Target, a helix-turn-helix transcriptional regulator from Burkholderiaceae (possibly one domain of it): MNSNDDDALGALEMRMRAIVAENIRAARARRALSQDEMAELAGVHRNYLGSIEREQRNISIESLCKLALALGCEPFELLQTDFTPRRQ

Starting design, a 93-residue minibinder: SSESESEAEKRELIAKLKEIMEAMILLFKDVDSSEVQRELSKMEDVVDELEDADEDDVEEQAEILEDAGMDKESLKEFFQAAVRIALRQRQQQ

Backbone model:
């Protein structure tokens, strides 16, 4: 709980994966982009994007920035659970 | 309207800030910068304090964040600086 528990770190990783995946799927849907189209725009491999959206992989700093750029949003916005558009 | 609506909005903001801090701790874990790691350590302490606080005591939780200077603007500024440091270090390899 308030300790240096390995289970707490694993739970945190699962939470971050879920937040990022959900935001990417929602932002991609708003842009009407397929996974293939988004992977091409961002310059990432389609299998990598798929694994992120399936919550099977932690996103790297570089990929977070690439995907945010392709989606037209700020990278930190992909880390928030409450997805509210701010900049049109 | 009622205090429960205002309290719910504050509780949601606190939860969002905590989740952002947790995500940044993980995202920047391996960045080779004492400045970044020092700030991550502060965020770890804040997250621990929030988890120890009474879940229903929104005022206590808000004070923990305020005393630590953990608001959305400050976290965004740190995020941007840490990303710049991380990407620049990779470029120098």
């Amino acid at each position: 709980m308030n300790s240096n528990d390995d289970d707490a770190l694993g739970a945190l990783e699962m939470r971050m994966r879920a937040i990022v995946a959900e935001n990417i799927r929602a932002a991609r849907a708003r842009r009407a982009l397929s996974q293939d189209e988004m992977a091409e725009l961002a310059g990432v491999h389609r299998n990598y994007l798929g694994s992120i959206e399936r919550e099977q992989r932690n996103i790297s700093i570089e990929s977070l920035c690439k995907l945010a750029l392709a989606l037209g949003c700020e990278p930190f916005e992909l880390l928030q659970t409450d997805f509210t558009p701010r900049r049109q | 309207s009622s205090e429960s609506e205002s309290e719910a909005e504050k509780r949601e903001l606190i939860a969002k800030l905590k989740e952002i801090m947790e995500a940044m701790i993980l995202l920047f874990k391996d960045v080779d910068s004492s400045e970044v790691q020092r700030e991550l350590s502060k965020m770890e302490d804040v997250v621990d304090e929030l988890e120890d606080a009474d879940e229903d005591d929104v005022e206590e939780q808000a004070e923990i964040l305020e005393d630590a200077g953990m608001d959305k603007e400050s976290l965004k500024e740190f995020f941007q600086a840490a990303v710049r440091i991380a990407l620049r270090q990779r470029q120098q390899q």

The site on the target combined a hydrophobic surface (Leu12, Met16, Ile61, Leu64, Pro75, Phe76, Leu79) with charged residues including Arg15, Glu62 and Asp82. The binder met it with helices 1 and 4. All structures and outcomes were computed, with no experiment behind them. Each variant was built on the best design so far, called the parent.

The first variant changed glutamate 19 to asparagine and isoleucine 20 to leucine in helix 1, and arginine 90 to lysine in helix 4. On the target, Glu19 had a salt bridge to Arg15, a hydrogen bond to Thr81 and contact with Ile19; Ile20 touched Gln80, and Arg90 paired with Glu62. Carrying these changes, the binder was predicted to attach more firmly, and it became the parent. Asn19 kept only Ile19, Lys90 preserved the salt bridge, and Leu20 added Leu79. That hydrophobic contact may have helped, though no change was tested alone.

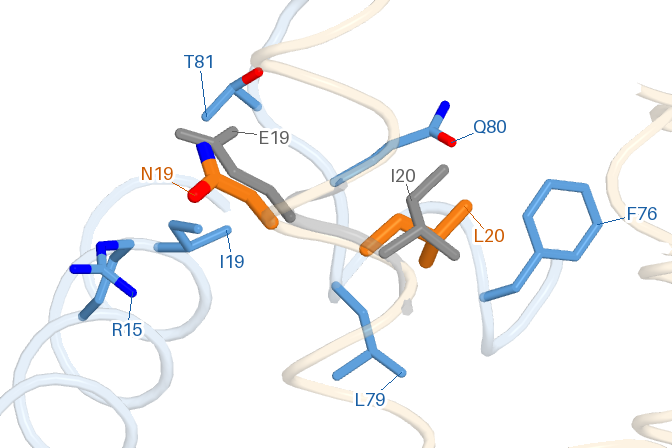
Glutamate 19 to asparagine and isoleucine 20 to leucine near target Arg15, Leu79 and Gln80, with old side chains gray, new ones orange and target residues blue. In every panel, a dashed line is a polar contact in that particular model; the text counts only contacts that most of the models share.

Next came glutamate 22 to histidine and phenylalanine 28 to tyrosine. Glu22 had touched target Leu12 and paired with Arg15, while Phe28 rested on Ile61. This variant fell far below the parent in predicted binding and was dropped. Both new residues kept the hydrophobic contacts, but the salt bridge went, as did binder Leu75's contact with Phe76. Losing the negative charge beside Arg15 was a plausible cost.

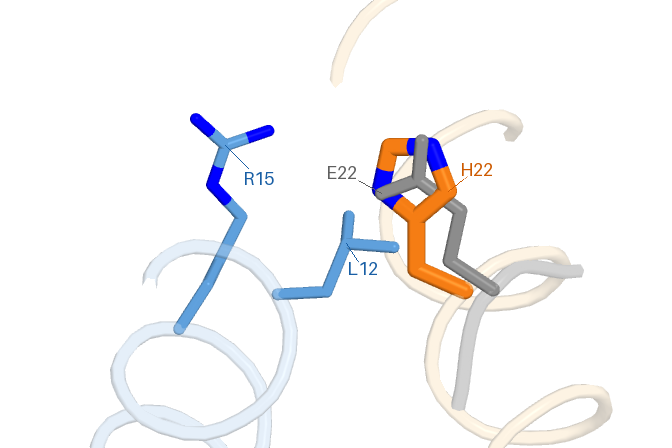
Glutamate 22 to histidine beside target Leu12 and Arg15.

Glutamate 9 to alanine was paired with alanine 86 to leucine. Glu9 had no lasting target contact, and Ala86 only grazed Ile61. The computed effect on binding was unfavorable, and the parent stayed. Leu86 settled against Ile61, and binder Leu13 and Leu17 reached target Phe83. These added contacts did not explain the decline.

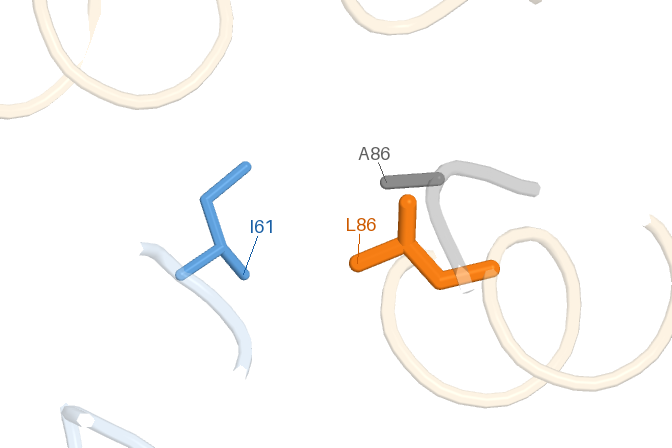
Alanine 86 to leucine next to target Ile61.

Alanine 23 to tryptophan came with valine 31 to phenylalanine. Ala23 had sat against target Met16 and Leu79, and Val31, in a loop, brushed Ile61. Together the changes strongly disfavored predicted binding and were discarded. The complex could not be modelled with confidence, so the new contacts were unknown. Tryptophan may have been too large for the space alanine had filled.

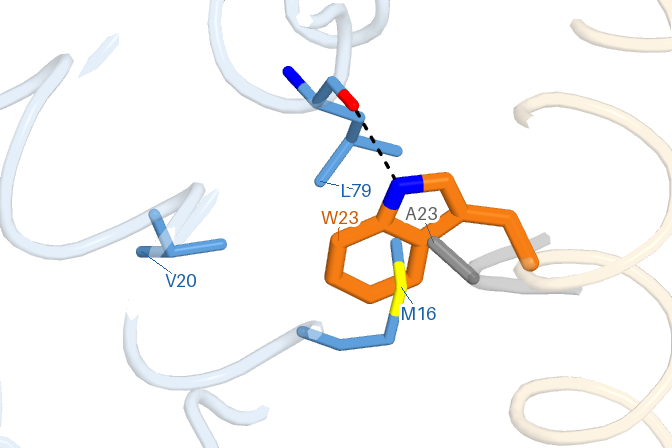
Alanine 23 to tryptophan with target Met16, Val20 and Leu79.

Another variant combined glutamate 9 to alanine, lysine 16 to leucine and leucine 20 to alanine. Glu9 had no steady partner, Lys16 lightly touched target Thr81 and Asp82, and Leu20 lay on Leu79 and Gln80. With these changes, the binder was expected to attach far less firmly, and none was kept. No reliable arrangement emerged. Removing the positive charge near Asp82 and shortening residue 20 could both have contributed.

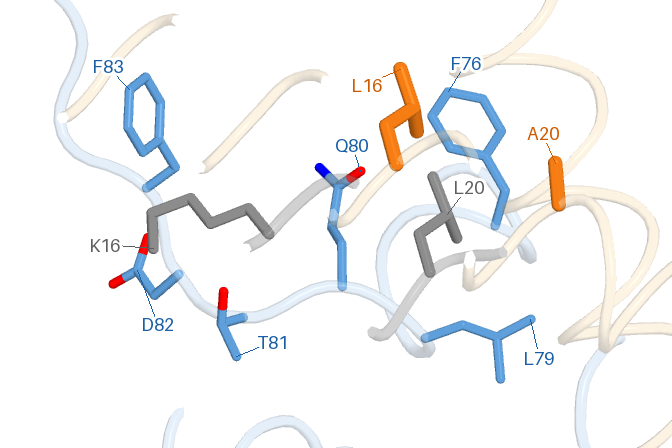
Leucine 20 to alanine and lysine 16 to leucine, overlaid on the parent's pose near target Leu79, Gln80 and Asp82.

Methionine 24 to isoleucine was tried alone, at a helix 1 position that had only skimmed target Leu79. The variant outperformed the parent in modelled binding and replaced it. Ile24 made just light contact with Phe76 and Leu79, but binder Leu20 and Lys72 gained Phe76 and Ala86 closed onto Ile61, while some other contacts lapsed. The stiffer, branched side chain may have helped indirectly, by adjusting how the helices sat.

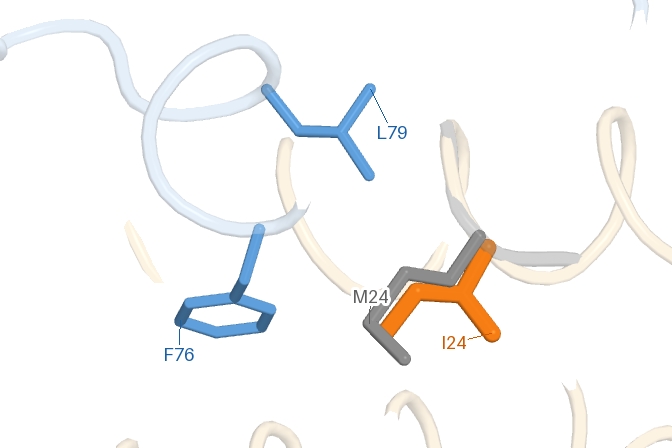
Methionine 24 to isoleucine near target Phe76 and Leu79.

Asparagine 19 to valine was then combined with alanine 23 to asparagine. Asn19 had only fleeting contact with target Arg15, Ile19 and Thr81, and Ala23 lay against Met16 and Leu79. The predicted effect was favorable, making this the new parent. Val19 leaned on Arg15. Asn23 kept both neighbors and hydrogen-bonded to the backbone of Leu79, while binder Lys72 gained a hydrogen bond to Gln80. A compact amide able to satisfy a backbone group probably suited position 23, although Val19 may have shared the credit.

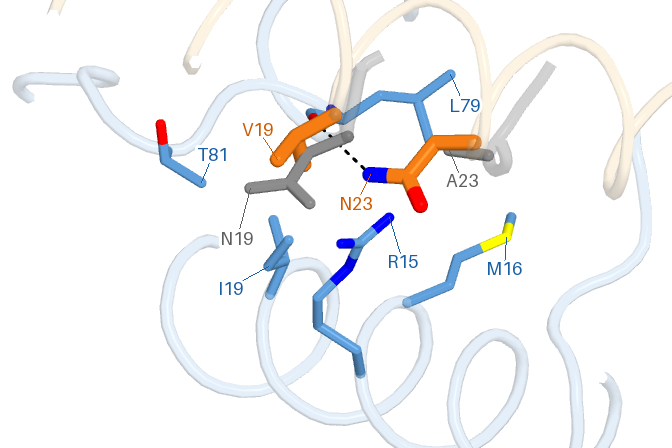
Alanine 23 to asparagine and asparagine 19 to valine among target Arg15, Met16 and Leu79.

The next changes were leucine 20 to asparagine, phenylalanine 28 to isoleucine and glutamine 80 to lysine. Leu20 had contacted target Phe76 and Leu79, Phe28 touched Ile61, and binder Gln80 grazed Glu74. The set had a roughly neutral influence on predicted binding, so the parent stood. Asn20 and Ile28 made only faint contacts, and Lys80 no steady one. New packing of binder Ile24 on Phe76 and Leu27 on Ile59 may have offset the losses.

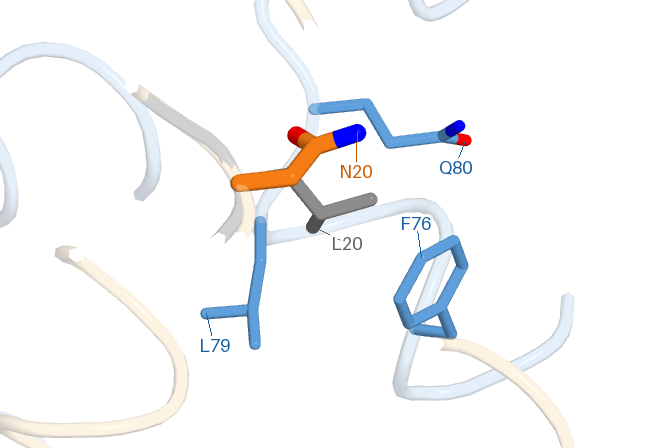
Leucine 20 to asparagine near target Phe76, Leu79 and Gln80.

In helix 4, one variant changed lysine 76 to arginine, phenylalanine 79 to tyrosine and leucine 87 to valine. Lys76 had touched target Phe76, Phe79 nestled among Leu64, Pro75, Phe76 and Leu79, and Leu87 met Glu62. So altered, the binder was predicted to hold less firmly and was set aside. Arg76 added a salt bridge to Glu74, Tyr79 kept the same neighbors, and Val87 lost Glu62. Burying a hydroxyl in a hydrophobic pocket, or shortening residue 87, may have outweighed the new charge pair.

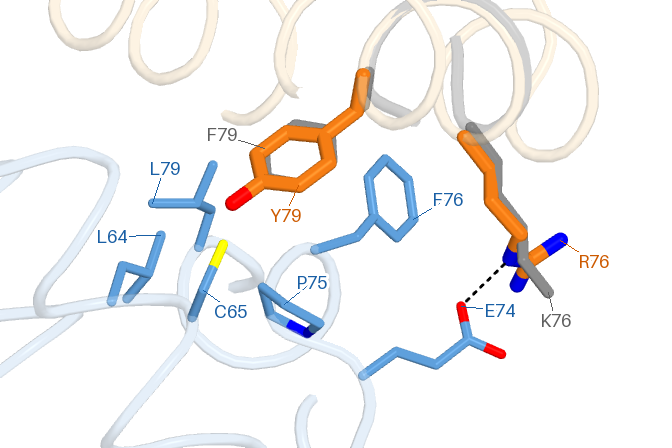
Phenylalanine 79 to tyrosine and lysine 76 to arginine by target Leu64, Glu74, Phe76 and Leu79.

Phenylalanine 79 to tyrosine returned with leucine 20 to phenylalanine and leucine 87 to phenylalanine. Phe79 had occupied that pocket, Leu20 lay on target Phe76 and Leu79, and Leu87 on Glu62. This variant greatly underperformed the parent in computed binding and was dropped. Tyr79 kept its contacts, Phe20 added Gln80 and Phe87 added Cys65, but binder Leu27 lost Met16 and Lys72 lost Phe76 and Gln80. The extra bulk may have unsettled the surrounding fit.

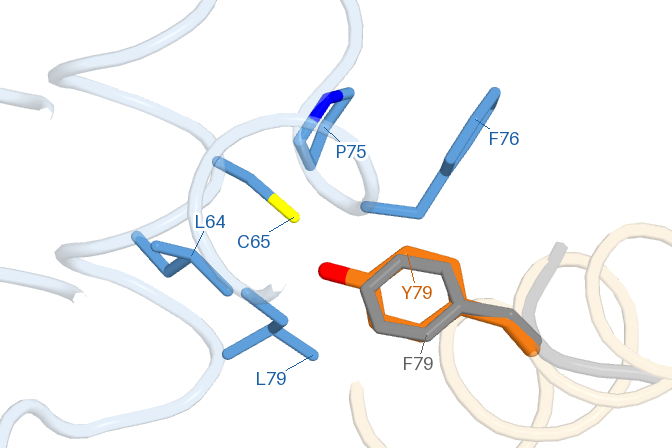
Phenylalanine 79 to tyrosine among target Leu64, Cys65, Pro75, Phe76 and Leu79.

Leucine 26 to tyrosine was a single change, at a residue lying across target Leu12, Glu13 and Met16. Its modelled effect on binding was unfavorable, and leucine was retained. Tyr26 reached Leu9 and hydrogen-bonded to Glu13 and Asn58, but left Leu12. Exposed hydrogen bonds compete with water and probably did not repay the lost leucine packing.

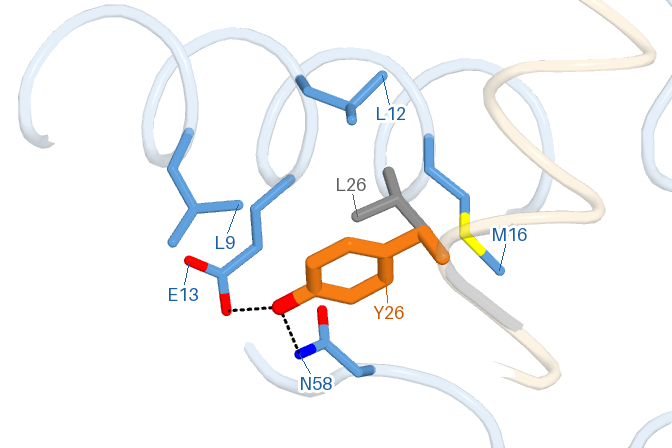
Leucine 26 to tyrosine with target Leu9, Leu12, Glu13, Met16 and Asn58.

Phenylalanine 28 to leucine, also alone, replaced a ring that had rested on target Ile61. The change was about neutral for predicted binding and was not carried forward. Leu28 still met Ile61, although binder Asn23 lost its packing on Leu79 and Val83 lost Cys65. The position apparently did not need an aromatic ring.

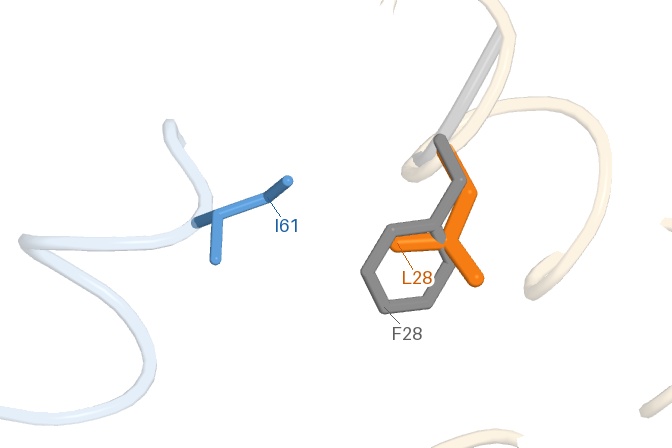
Phenylalanine 28 to leucine beside target Ile61.

Leucine 27 to tyrosine came with leucine 75 to isoleucine and lysine 76 to valine. Leu27 had bridged target Met16 and Ile61, while Leu75 and Lys76 touched Phe76. Carrying all three, the binder was expected to attach less firmly, and the parent remained. Tyr27 spread onto Ile59, Leu64 and Leu79 and hydrogen-bonded to the backbone of Ile59, Ser60 and Ile61. Val76 kept Phe76, but Ile75 lost it, and binder Asn23, Leu26 and Val83 each lost a contact. The large ring may have gained its contacts at its neighbors' expense.

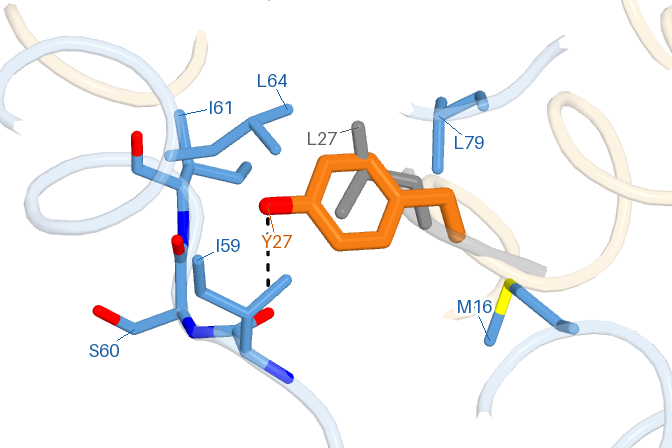
Leucine 27 to tyrosine among target Met16, Ile59, Ser60 and Ile61.

A further variant changed lysine 16 to asparagine, leucine 27 to histidine and alanine 86 to valine. Lys16 had formed a salt bridge with target Asp82, Leu27 spanned Met16 and Ile61, and Ala86 touched Ile61. It trailed the parent by a wide margin in predicted binding and was discarded. Asn16 traded the salt bridge for a hydrogen bond to Thr81, His27 swapped Met16 for Leu79, and Val86 stayed on Ile61. The lost charge pair and a polar ring among hydrophobic residues were both likely costs.

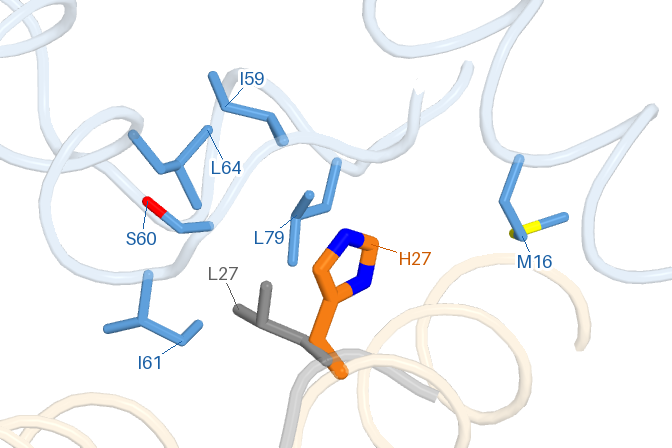
Leucine 27 to histidine near target Met16, Ile61 and Leu79.

Alanine 86 to valine was also tried with glutamate 22 to tryptophan and asparagine 23 to phenylalanine. Ala86 had contacted target Ile61, Glu22 paired with Arg15, and Asn23 touched Met16 and bonded to the Leu79 backbone. The computed effect was unfavorable for binding, leaving the parent in place. Val86 kept Ile61, Trp22 lay on Leu12, and Phe23 covered Arg15, Met16, Ile19 and Leu79. The broader packing apparently could not replace the salt bridge and backbone hydrogen bond.

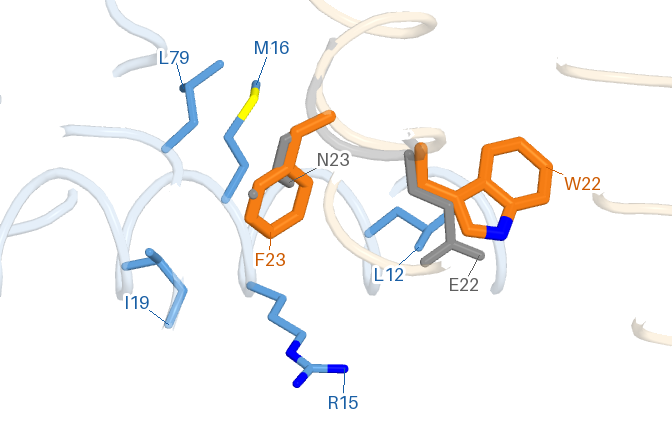
Asparagine 23 to phenylalanine and glutamate 22 to tryptophan by target Leu12, Arg15, Met16 and Leu79.

Glutamate 22 to alanine was paired with phenylalanine 79 to leucine. Glu22 had held the salt bridge to target Arg15, and Phe79 touched Leu64, Pro75, Phe76 and Leu79. These changes disfavored predicted binding and were not kept. Ala22 hardly reached Arg15, and the binder's new leucine retained only Pro75 and Phe76. An underfilled pocket and the missing charge could each have contributed.

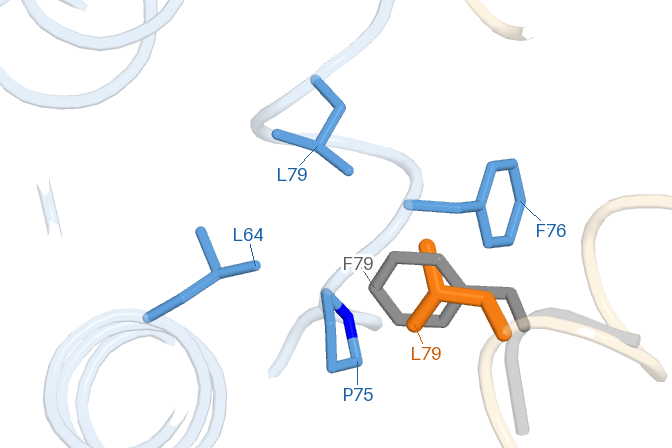
Phenylalanine 79 to leucine with target Leu64, Pro75, Phe76 and Leu79.

The best design overall carried Val19, Leu20, Asn23, Ile24 and Lys90. It had a confidently modelled interface and was predicted to bind far better than the start.

Final design: SSESESEAEKRELIAKLKVLMENIILLFKDVDSSEVQRELSKMEDVVDELEDADEDDVEEQAEILEDAGMDKESLKEFFQAAVRIALRQKQQQ

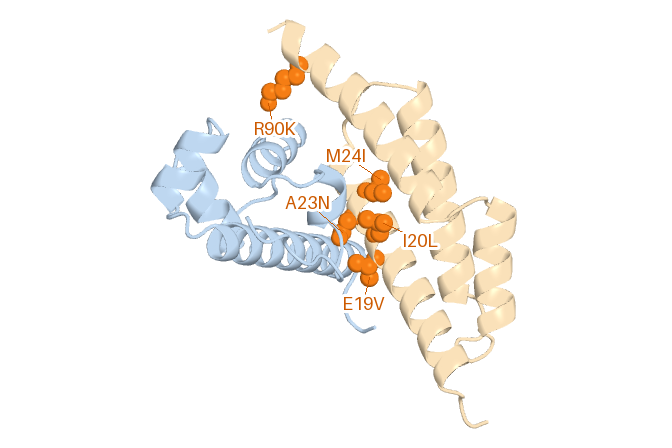
The final complex, with the target pale blue, the binder pale orange and side chains that differ from the start as orange spheres.

For this target, the predictions favored a closely fitted hydrophobic center. Binder Phe79 filled the pocket of Leu64, Pro75, Phe76 and Leu79, with Leu20 and Leu75 also on Phe76 and Ile24 close by. Leu26 and Leu27 covered the target's Leu12, Met16 and Ile61. Ile61 was also met by binder Val83, a small Ala86 and residue 28, where leucine served about as well as phenylalanine. Beside Val19, a compact Asn23 bonded to the target backbone. Around the rim, the favored design paired binder Lys16 with Asp82, Glu22 with Arg15 and Lys90 with Glu62.

The predictions argued against tyrosine at binder position 26. Less certainly, because these changes came in groups, they disfavored removing the charge at 16 or 22, aromatic rings at 20, 23 or 27, tyrosine or leucine at 79, and larger residues at 86. Extra contacts from bulky side chains repeatedly failed to improve predicted binding.